Scientist: This site is mostly strand, mixing nonpolar side chains and backbone hydrogen-bonding groups with charged residues nearby. How does a binder cover it without stranding polar groups away from water? The target is a Helicobacter protein with a FeoA-like ferrous iron transporter domain.

Target sequence: MTSNTANALDTLETTTLNAITLDECKPNHCYKITSIHFTNQAIKERLASFGVVRGALCTILCAAPNKATLSIQVNQTLVALRGEEAKLIFVEPIHR

Starting 84-residue minibinder: QYLLIIYDKDGKEDFVFKVPKDLKEGERQEMFLSDGSKVIIEFFDDKYRVQLKKPNGTIEYKEIFNKDNFKVKLFGKIIELIKV

Modelled complex:
């Protein structure tokens, strides 16, 4: 396999399929939220009130060692999320 | 800098925040939890005040007057401040 030969194909399809979730992000890095998949509308509205919405830019401030929780900054707001919530927030890295 | 860690009733890390070590007299930091609670840490009179406000509006707080690592309990949950 295919990791060497599939690398070119994986790069094209992996870039398309390499959506990362917020819980997989690195501290002190910036990301753009591309989609949010909460089924609980109350949580979705609460996070939206903090600015956690599609298109928002966020910075990962810190994460617990076991990644059970992490905190982010969106605009001026500091928000802590549980890992299971962060898994439903998809992002892409911000290029510098 | 310091980490502020909130543990759930099972002792598992529930939320984490970064707190500046240079919080000055009268400064405060508000941090929102995804469960609707809010944590406020203030530095007054050479003390930290750590406050947890639940979504229903109830509040508990503790004041800690030294800067060593410490633990407090608010609403039955352990909140720890540790230097990193």
């Amino acid at each position: 396999m295919t990791s060497n030969t599939a690398n070119a194909l994986d790069t094209l399809e992996t870039t398309t399929l390499n959506a990362i979730t917020l819980d997989e992000c690195k501290p002190n890095h910036c990301y753009k939220i591309t989609s949010i998949h909460f089924t609980n509308q109350a949580i979705k509205e609460r996070l939206a009130s903090f600015g956690v919405v599609r298109g928002a830019l966020c910075t990962i401030l810190c994460a617990a060692p076991n990644k059970a929780t992490l905190s982010i900054q969106v605009n001026q707001t500091l928000v802590a999320l549980r890992g299971e919530e962060a898994k439903l927030i998809f992002v892409e890295p911000i290029h510098r | 800098q310091y980490l502020l860690i909130i543990y759930d009733k099972d002792g598992k890390e529930d939320f984490v925040f970064k707190v500046p070590k240079d919080l000055k007299e009268g400064e405060r930091q508000e941090m929102f939890l995804s469960d609707g609670s809010k944590v406020i840490i203030e530095f007054f009179d050479d003390k930290y005040r750590v406050q947890l406000k639940k979504p229903n509006g109830t509040i508990e707080y503790k004041e800690i007057f030294n800067k060593d690592n410490f633990k407090v309990k608010l609403f039955g949950k352990i909140i720890e401040l540790i230097k990193v």

Colleague: The binder's second and third strands and an adjoining loop lie against the site. Every structure and binding effect here comes from a computational prediction, with nothing measured.

Scientist: Binder Val16 packs against target Cys62, Ala63, Thr69 and Leu70, and its backbone hydrogen-bonds to Ser71. Tell me what V16K does to affinity.

Colleague: Lowers it sharply, in the prediction. Lys16 trades those contacts for packing on target Ala64 and a backbone bond to Thr69, and binder Leu3 loses target Cys62. A long, charged side chain probably suits this snug patch poorly.

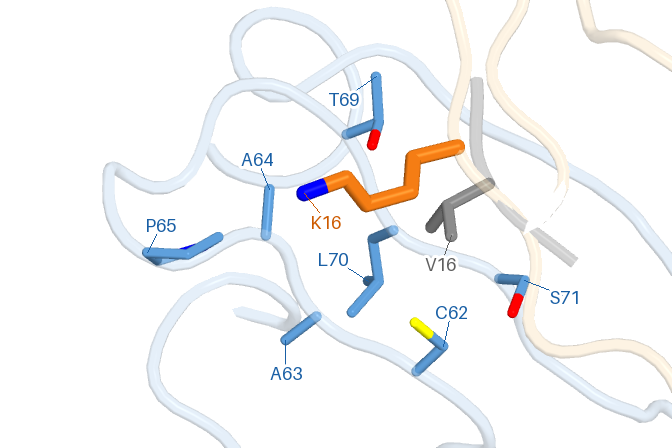
V16K near target Cys62, Thr69 and Ser71, with the old side chain gray, the new one orange and target residues blue. In every panel, a dashed line is a polar contact in that particular model; a bond that most other predictions lack is treated as absent in the text.

Scientist: Binder Phe15 rests on target Ala80, Leu81 and Arg82, while binder Lys18 touches Cys62 and Leu61, bonding to the latter's backbone. Verdict on F15Y+K18S?

Colleague: Predicted beneficial, so this mutant becomes the parent sequence. Tyr15 keeps the packing and adds a hydrogen bond to target Arg82, while Ser18 retains only Cys62. The tyrosine hydroxyl may explain the gain, but either replacement could contribute.

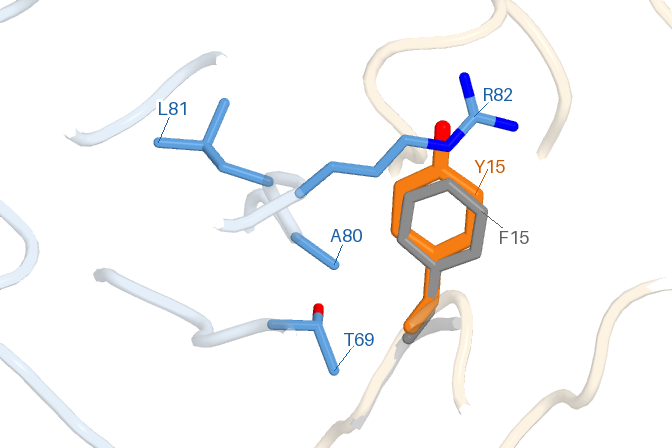
F15Y beside target Ala80, Leu81 and Arg82.

Scientist: Binder Asp14 makes a salt bridge with target Arg82 and a backbone bond to Thr69. Val16 fills its patch, now bonding to both Thr69 and Ser71. If we make D14G+V16A, do we lose affinity?

Colleague: Yes, predicted affinity falls steeply. Gly14 only grazes the target, and Ala16 keeps just the Ser71 bond. Charge pairing and packing disappear together, so their costs can't be separated.

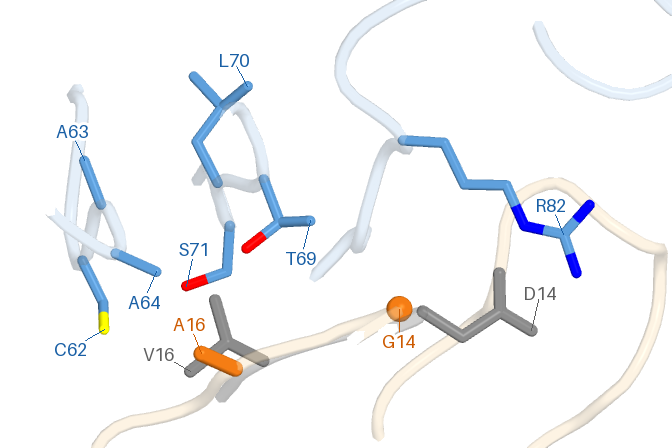
D14G+V16A with target Cys62, Thr69, Ser71 and Arg82.

Scientist: Binder Leu33 only brushes target Arg46, Phe50 and Ala80. What does L33I do to affinity?

Colleague: Lowers it greatly in the model. Ile33 makes the same faint contacts, so they offer no explanation. Branching closer to the backbone might disturb the binder's strand.

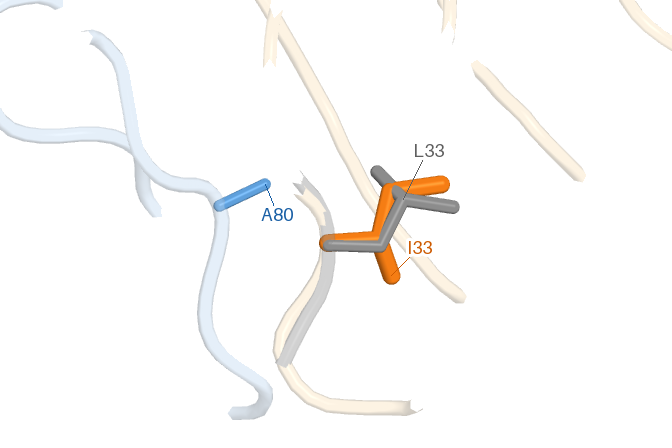
L33I near target Ala80.

Scientist: Binder Ser34, in the loop, makes backbone bonds with target Arg46 and Ala80, packs against Leu81 and hydrogen-bonds to Glu85. Verdict on S34L?

Colleague: Strongly detrimental, as computed. Leu34 keeps the Arg46 bond and packs on target Leu47 and Glu85, but the Ala80 and Glu85 bonds go, as does binder Val16's bond to target Ser71. Leucine lacks a hydroxyl and probably needs too much room.

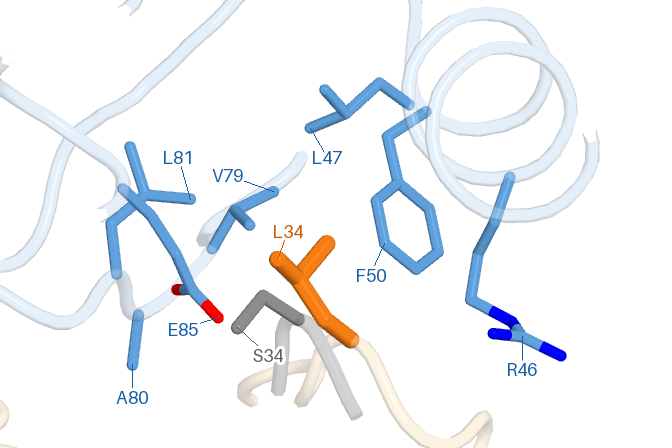
S34L among target Arg46, Leu47, Ala80 and Glu85.

Scientist: Binder Gly36 has only a glancing contact with target Arg46. If we make G36N, do we lose affinity?

Colleague: Yes, a large drop is predicted, even though Asn36 now packs against Arg46. Glycine may permit a backbone shape or close approach that a side chain hinders.

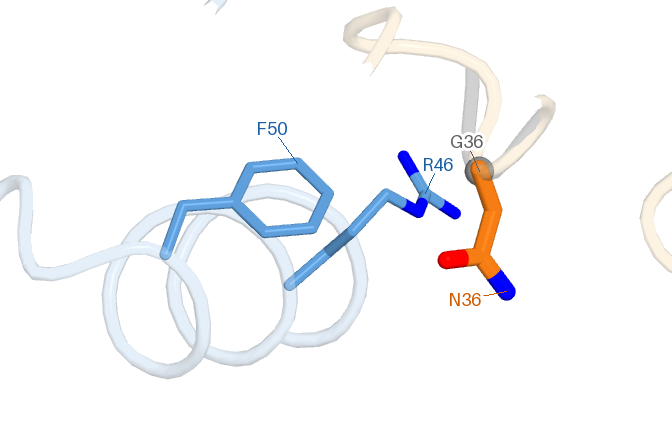
G36N near target Arg46 and Phe50.

Scientist: Binder Ile5 has no steady target contact, and Glu30 skims target Leu78. Tell me what I5L+E30L does to affinity.

Colleague: Lowers it, by prediction. Both leucines stay similarly remote, but binder Asp14 loses its backbone bond to target Thr69. The effect may be indirect, through the binder's fold.

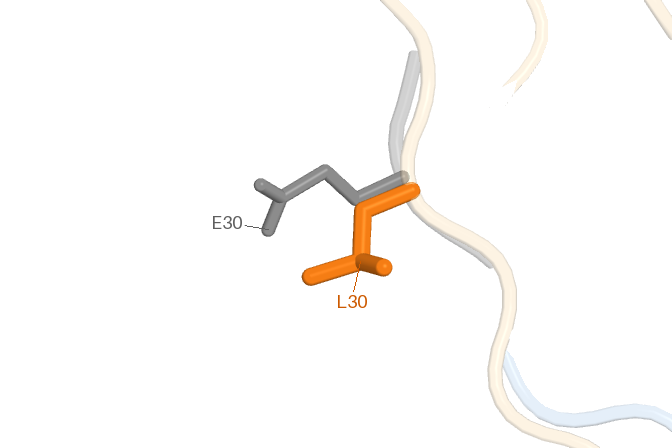
E30L, with no target residue close enough to draw.

Scientist: Binder Tyr15 lies on target Ala80, Leu81 and Arg82, hydrogen-bonding to the arginine. Verdict on Y15P?

Colleague: Predicted to be very detrimental, with no reliable bound arrangement. Proline removes the aromatic ring and the backbone NH, probably distorting the strand as well as losing packing.

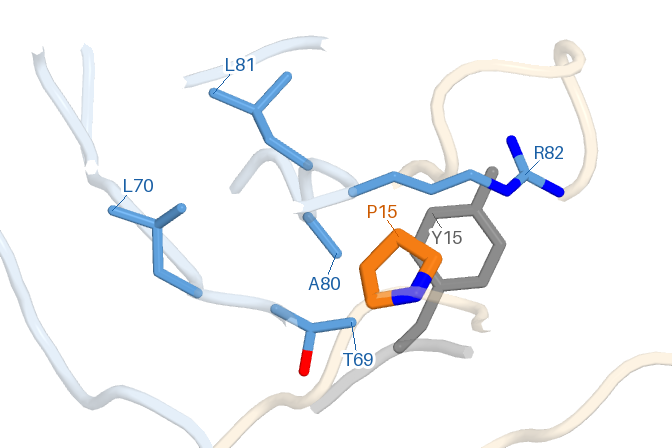
Y15P with target Thr69, Ala80 and Arg82.

Scientist: Binder Leu3 touches target Cys62. Binder Phe32 packs on Phe50 and Thr77 and pairs backbones with Leu78 and Ala80. If we make L3R+F32L, do we lose affinity?

Colleague: Yes, modelled affinity falls. Arg3 hardly reaches Cys62, while Leu32 keeps the same partners. Either the lost nonpolar contact or leucine's smaller surface could be responsible.

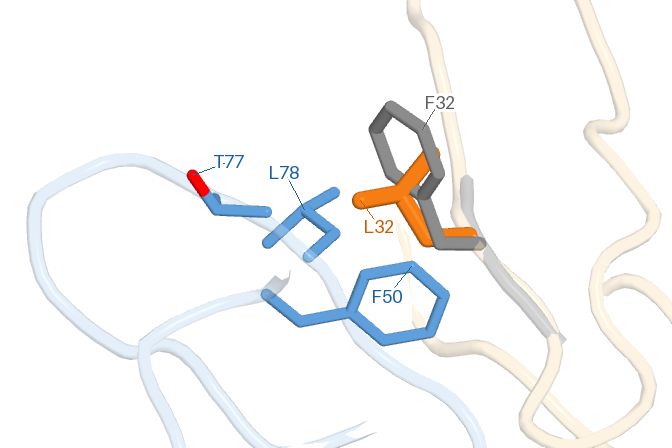
F32L beside target Phe50, Thr77 and Leu78.

Scientist: Back to binder Asp14, with its Arg82 salt bridge and Thr69 backbone bond. What does D14Q alone do to affinity?

Colleague: Lowers it substantially, the prediction says. Gln14 merely packs against target Arg82, both interactions vanish, and binder Val16 loses its bond to target Ser71. The negative charge probably helps hold this strand in place.

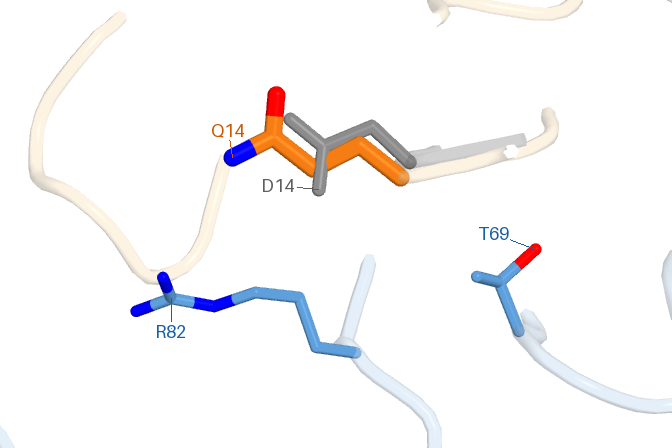
D14Q near target Thr69 and Arg82.

Scientist: Binder Glu30 skims target Leu78, and Leu33 brushes Arg46, Phe50 and Ala80. Verdict on E30R+L33I?

Colleague: Heavily detrimental in the model, with those light contacts unchanged. L33I alone already carries a large predicted penalty, so this says little about Arg30.

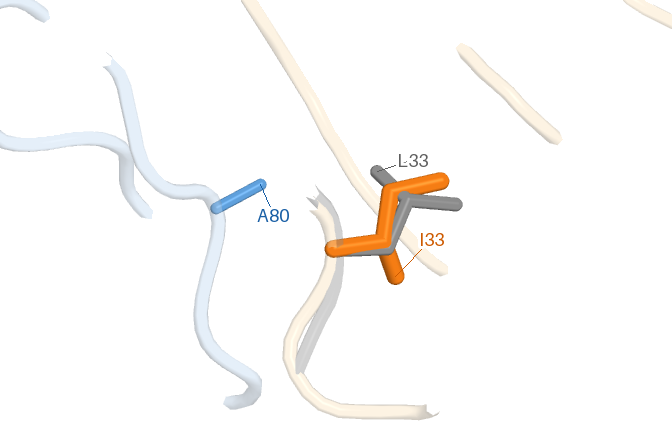
L33I, from the paired mutant, near target Ala80.

Scientist: Binder Ser34 bonds with target Arg46, Ala80 and Glu85. If we make S34E, do we lose affinity?

Colleague: Yes, computed affinity collapses, and the binder's placement becomes uncertain. A larger, negative side chain beside target Glu85 would plausibly bring both crowding and repulsion.

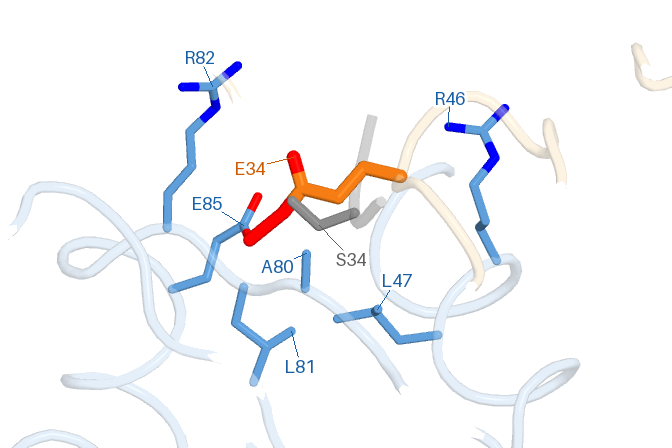
S34E with target Arg46, Arg82 and Glu85.

Scientist: Binder Tyr15 hydrogen-bonds to target Arg82, and Ser34 to Glu85. Tell me what Y15F+S34A, removing both hydroxyls, does to affinity.

Colleague: Lowers it markedly, as modelled. Phe15 still packs but loses its hydrogen bond, and Ala34 retains only backbone pairing with target Ala80. The hydroxyls probably matter, though this mutant can't tell us how much each does.

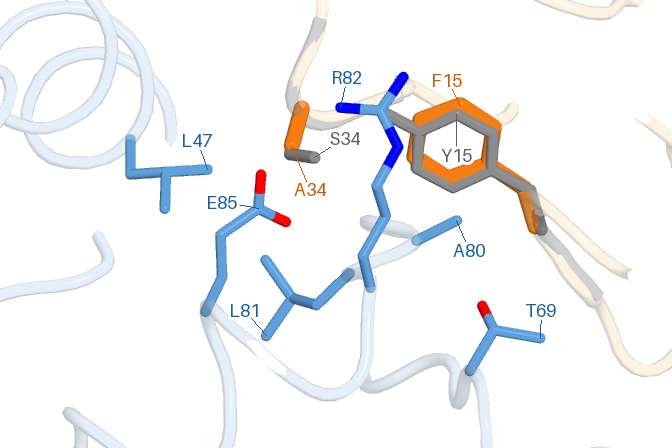
Y15F+S34A with target Ala80, Arg82 and Glu85.

Scientist: Binder Val16 sits against target Cys62, Ala63, Thr69 and Leu70, and Gly36 just reaches Arg46. Verdict on V16W+G36Q?

Colleague: Severely detrimental by prediction, leaving no trustworthy complex to inspect. Tryptophan may overfill the patch, but replacing Gly36 is costly on its own with asparagine, so either could be responsible.

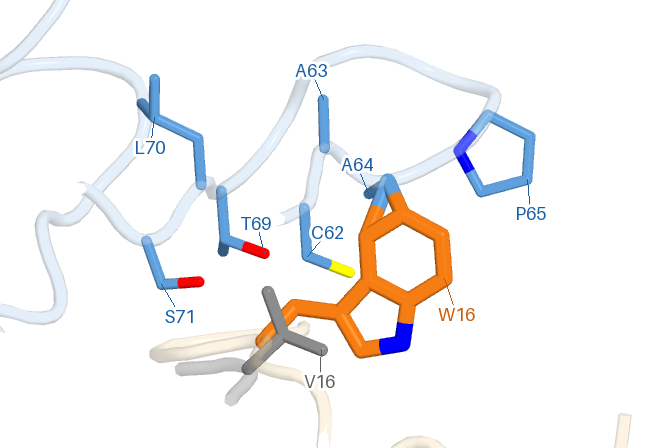
V16W near target Cys62, Ala63, Thr69 and Leu70.

Scientist: Take binder Val16 again, with that packing and its backbone bonds to target Thr69 and Ser71. If we make V16I, do we lose affinity?

Colleague: No, we gain predicted affinity, and this becomes the parent sequence. Ile16 keeps all the same partners. It shares valine's strand-friendly branching, and its extra carbon probably fills the patch more completely.

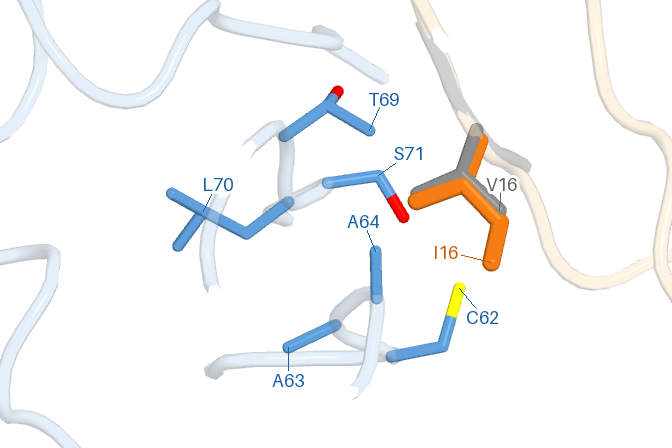
V16I against target Cys62, Ala63, Thr69 and Leu70.

Scientist: Binder Tyr15 covers target Ala80, Leu81 and Arg82, while Glu30 skims Leu78. What does Y15H+E30K do to affinity?

Colleague: Lowers it drastically in the prediction, with no dependable binding geometry. Histidine may be too short to reproduce tyrosine's packing and hydrogen bond, though the charge reversal at 30 could also contribute.

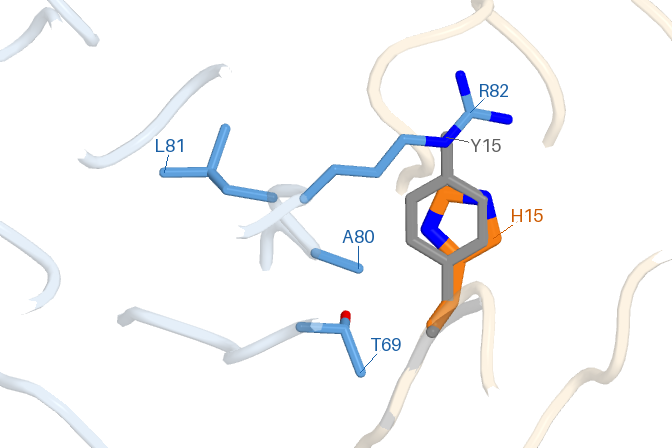
Y15H near target Ala80, Leu81 and Arg82.

Scientist: Binder Asp35 lightly touches target Arg46 and Arg82, and Gly36 grazes Arg46. Verdict on D35K+G36I?

Colleague: Predicted to be highly detrimental, and the model can't place the binder with confidence. Lysine brings positive charge near the arginines, and isoleucine adds bulk where glycine had none. Either might disrupt the fit.

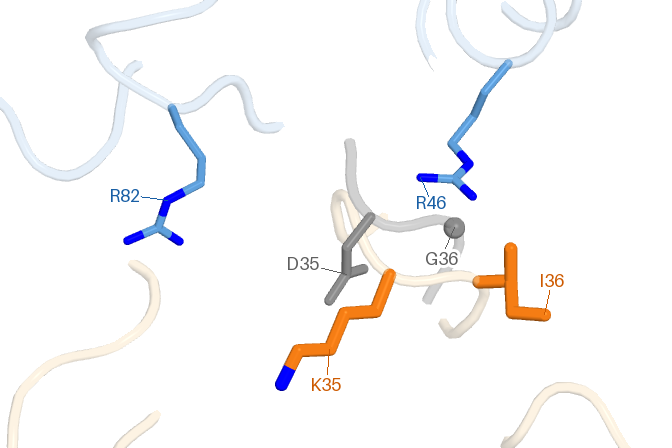
D35K+G36I beside target Arg46 and Arg82.

Scientist: Binder Ser18 touches target Cys62, and Ser34 bonds with Arg46, Ala80 and Glu85. If we make S18H+S34T, do we lose affinity?

Colleague: Yes, predicted affinity falls a long way. His18 still touches Cys62, and Thr34 keeps serine's bonds while adding packing on Glu85. Binder Met31 gains target Ser71, Val79 and Ala80, but binder Leu3 and Ile16 lose Cys62, and Asp14 loses its Thr69 bond. Added bulk at either position may shift the whole binder.

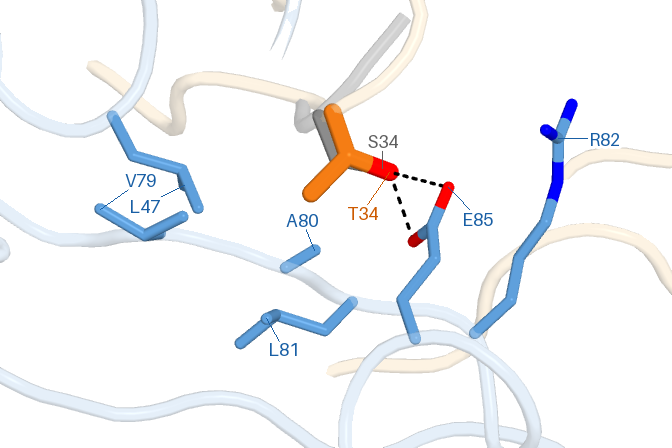
S34T among target Ala80, Leu81 and Glu85.

Scientist: Which design comes out best overall?

Colleague: The parent sequence carrying F15Y+K18S+V16I, predicted to bind far better than the start, with a confidently modelled interface.

Final sequence: QYLLIIYDKDGKEDYIFSVPKDLKEGERQEMFLSDGSKVIIEFFDDKYRVQLKKPNGTIEYKEIFNKDNFKVKLFGKIIELIKV

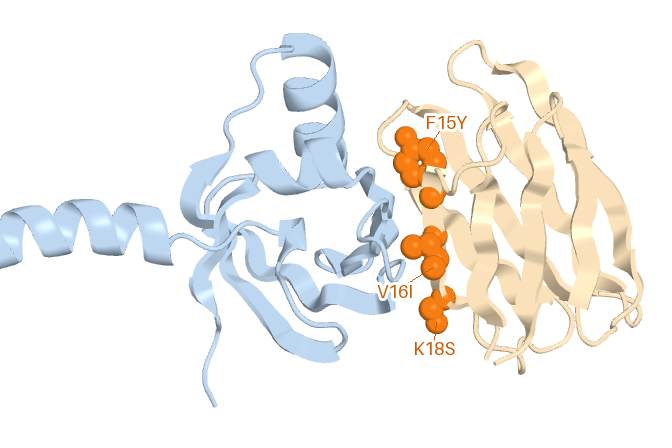
The final complex, with the target pale blue, the binder pale orange and side chains that differ from the start as orange spheres.

Scientist: So what does this target want from a binder?

Colleague: The predictions favor backbone hydrogen bonding supported by closely fitted side chains. On the binder's second strand, they favor negative Asp14 and aromatic, hydrogen-bonding Tyr15 at target Arg82, then a medium, branched, nonpolar residue at 16, preferably isoleucine, against Cys62, Ala63, Thr69 and Leu70. Binder Phe17 packs on target Ser71, Val79 and Ala80, and Gln29 and Met31 on Leu78, though none of these is varied.

Binder Phe32 covers target Phe50 and pairs with the Leu78 and Ala80 backbone, while position 34 seems to need serine's small size and its hydroxyl for target Glu85. The predictions also favor keeping binder Leu33 and Gly36, despite their faint contacts. They argue against neutralizing 14, proline at 15, lysine at 16 and bulk at 34. Support for Leu3, Ser18 and Phe32 is less certain, because those positions change only in paired replacements.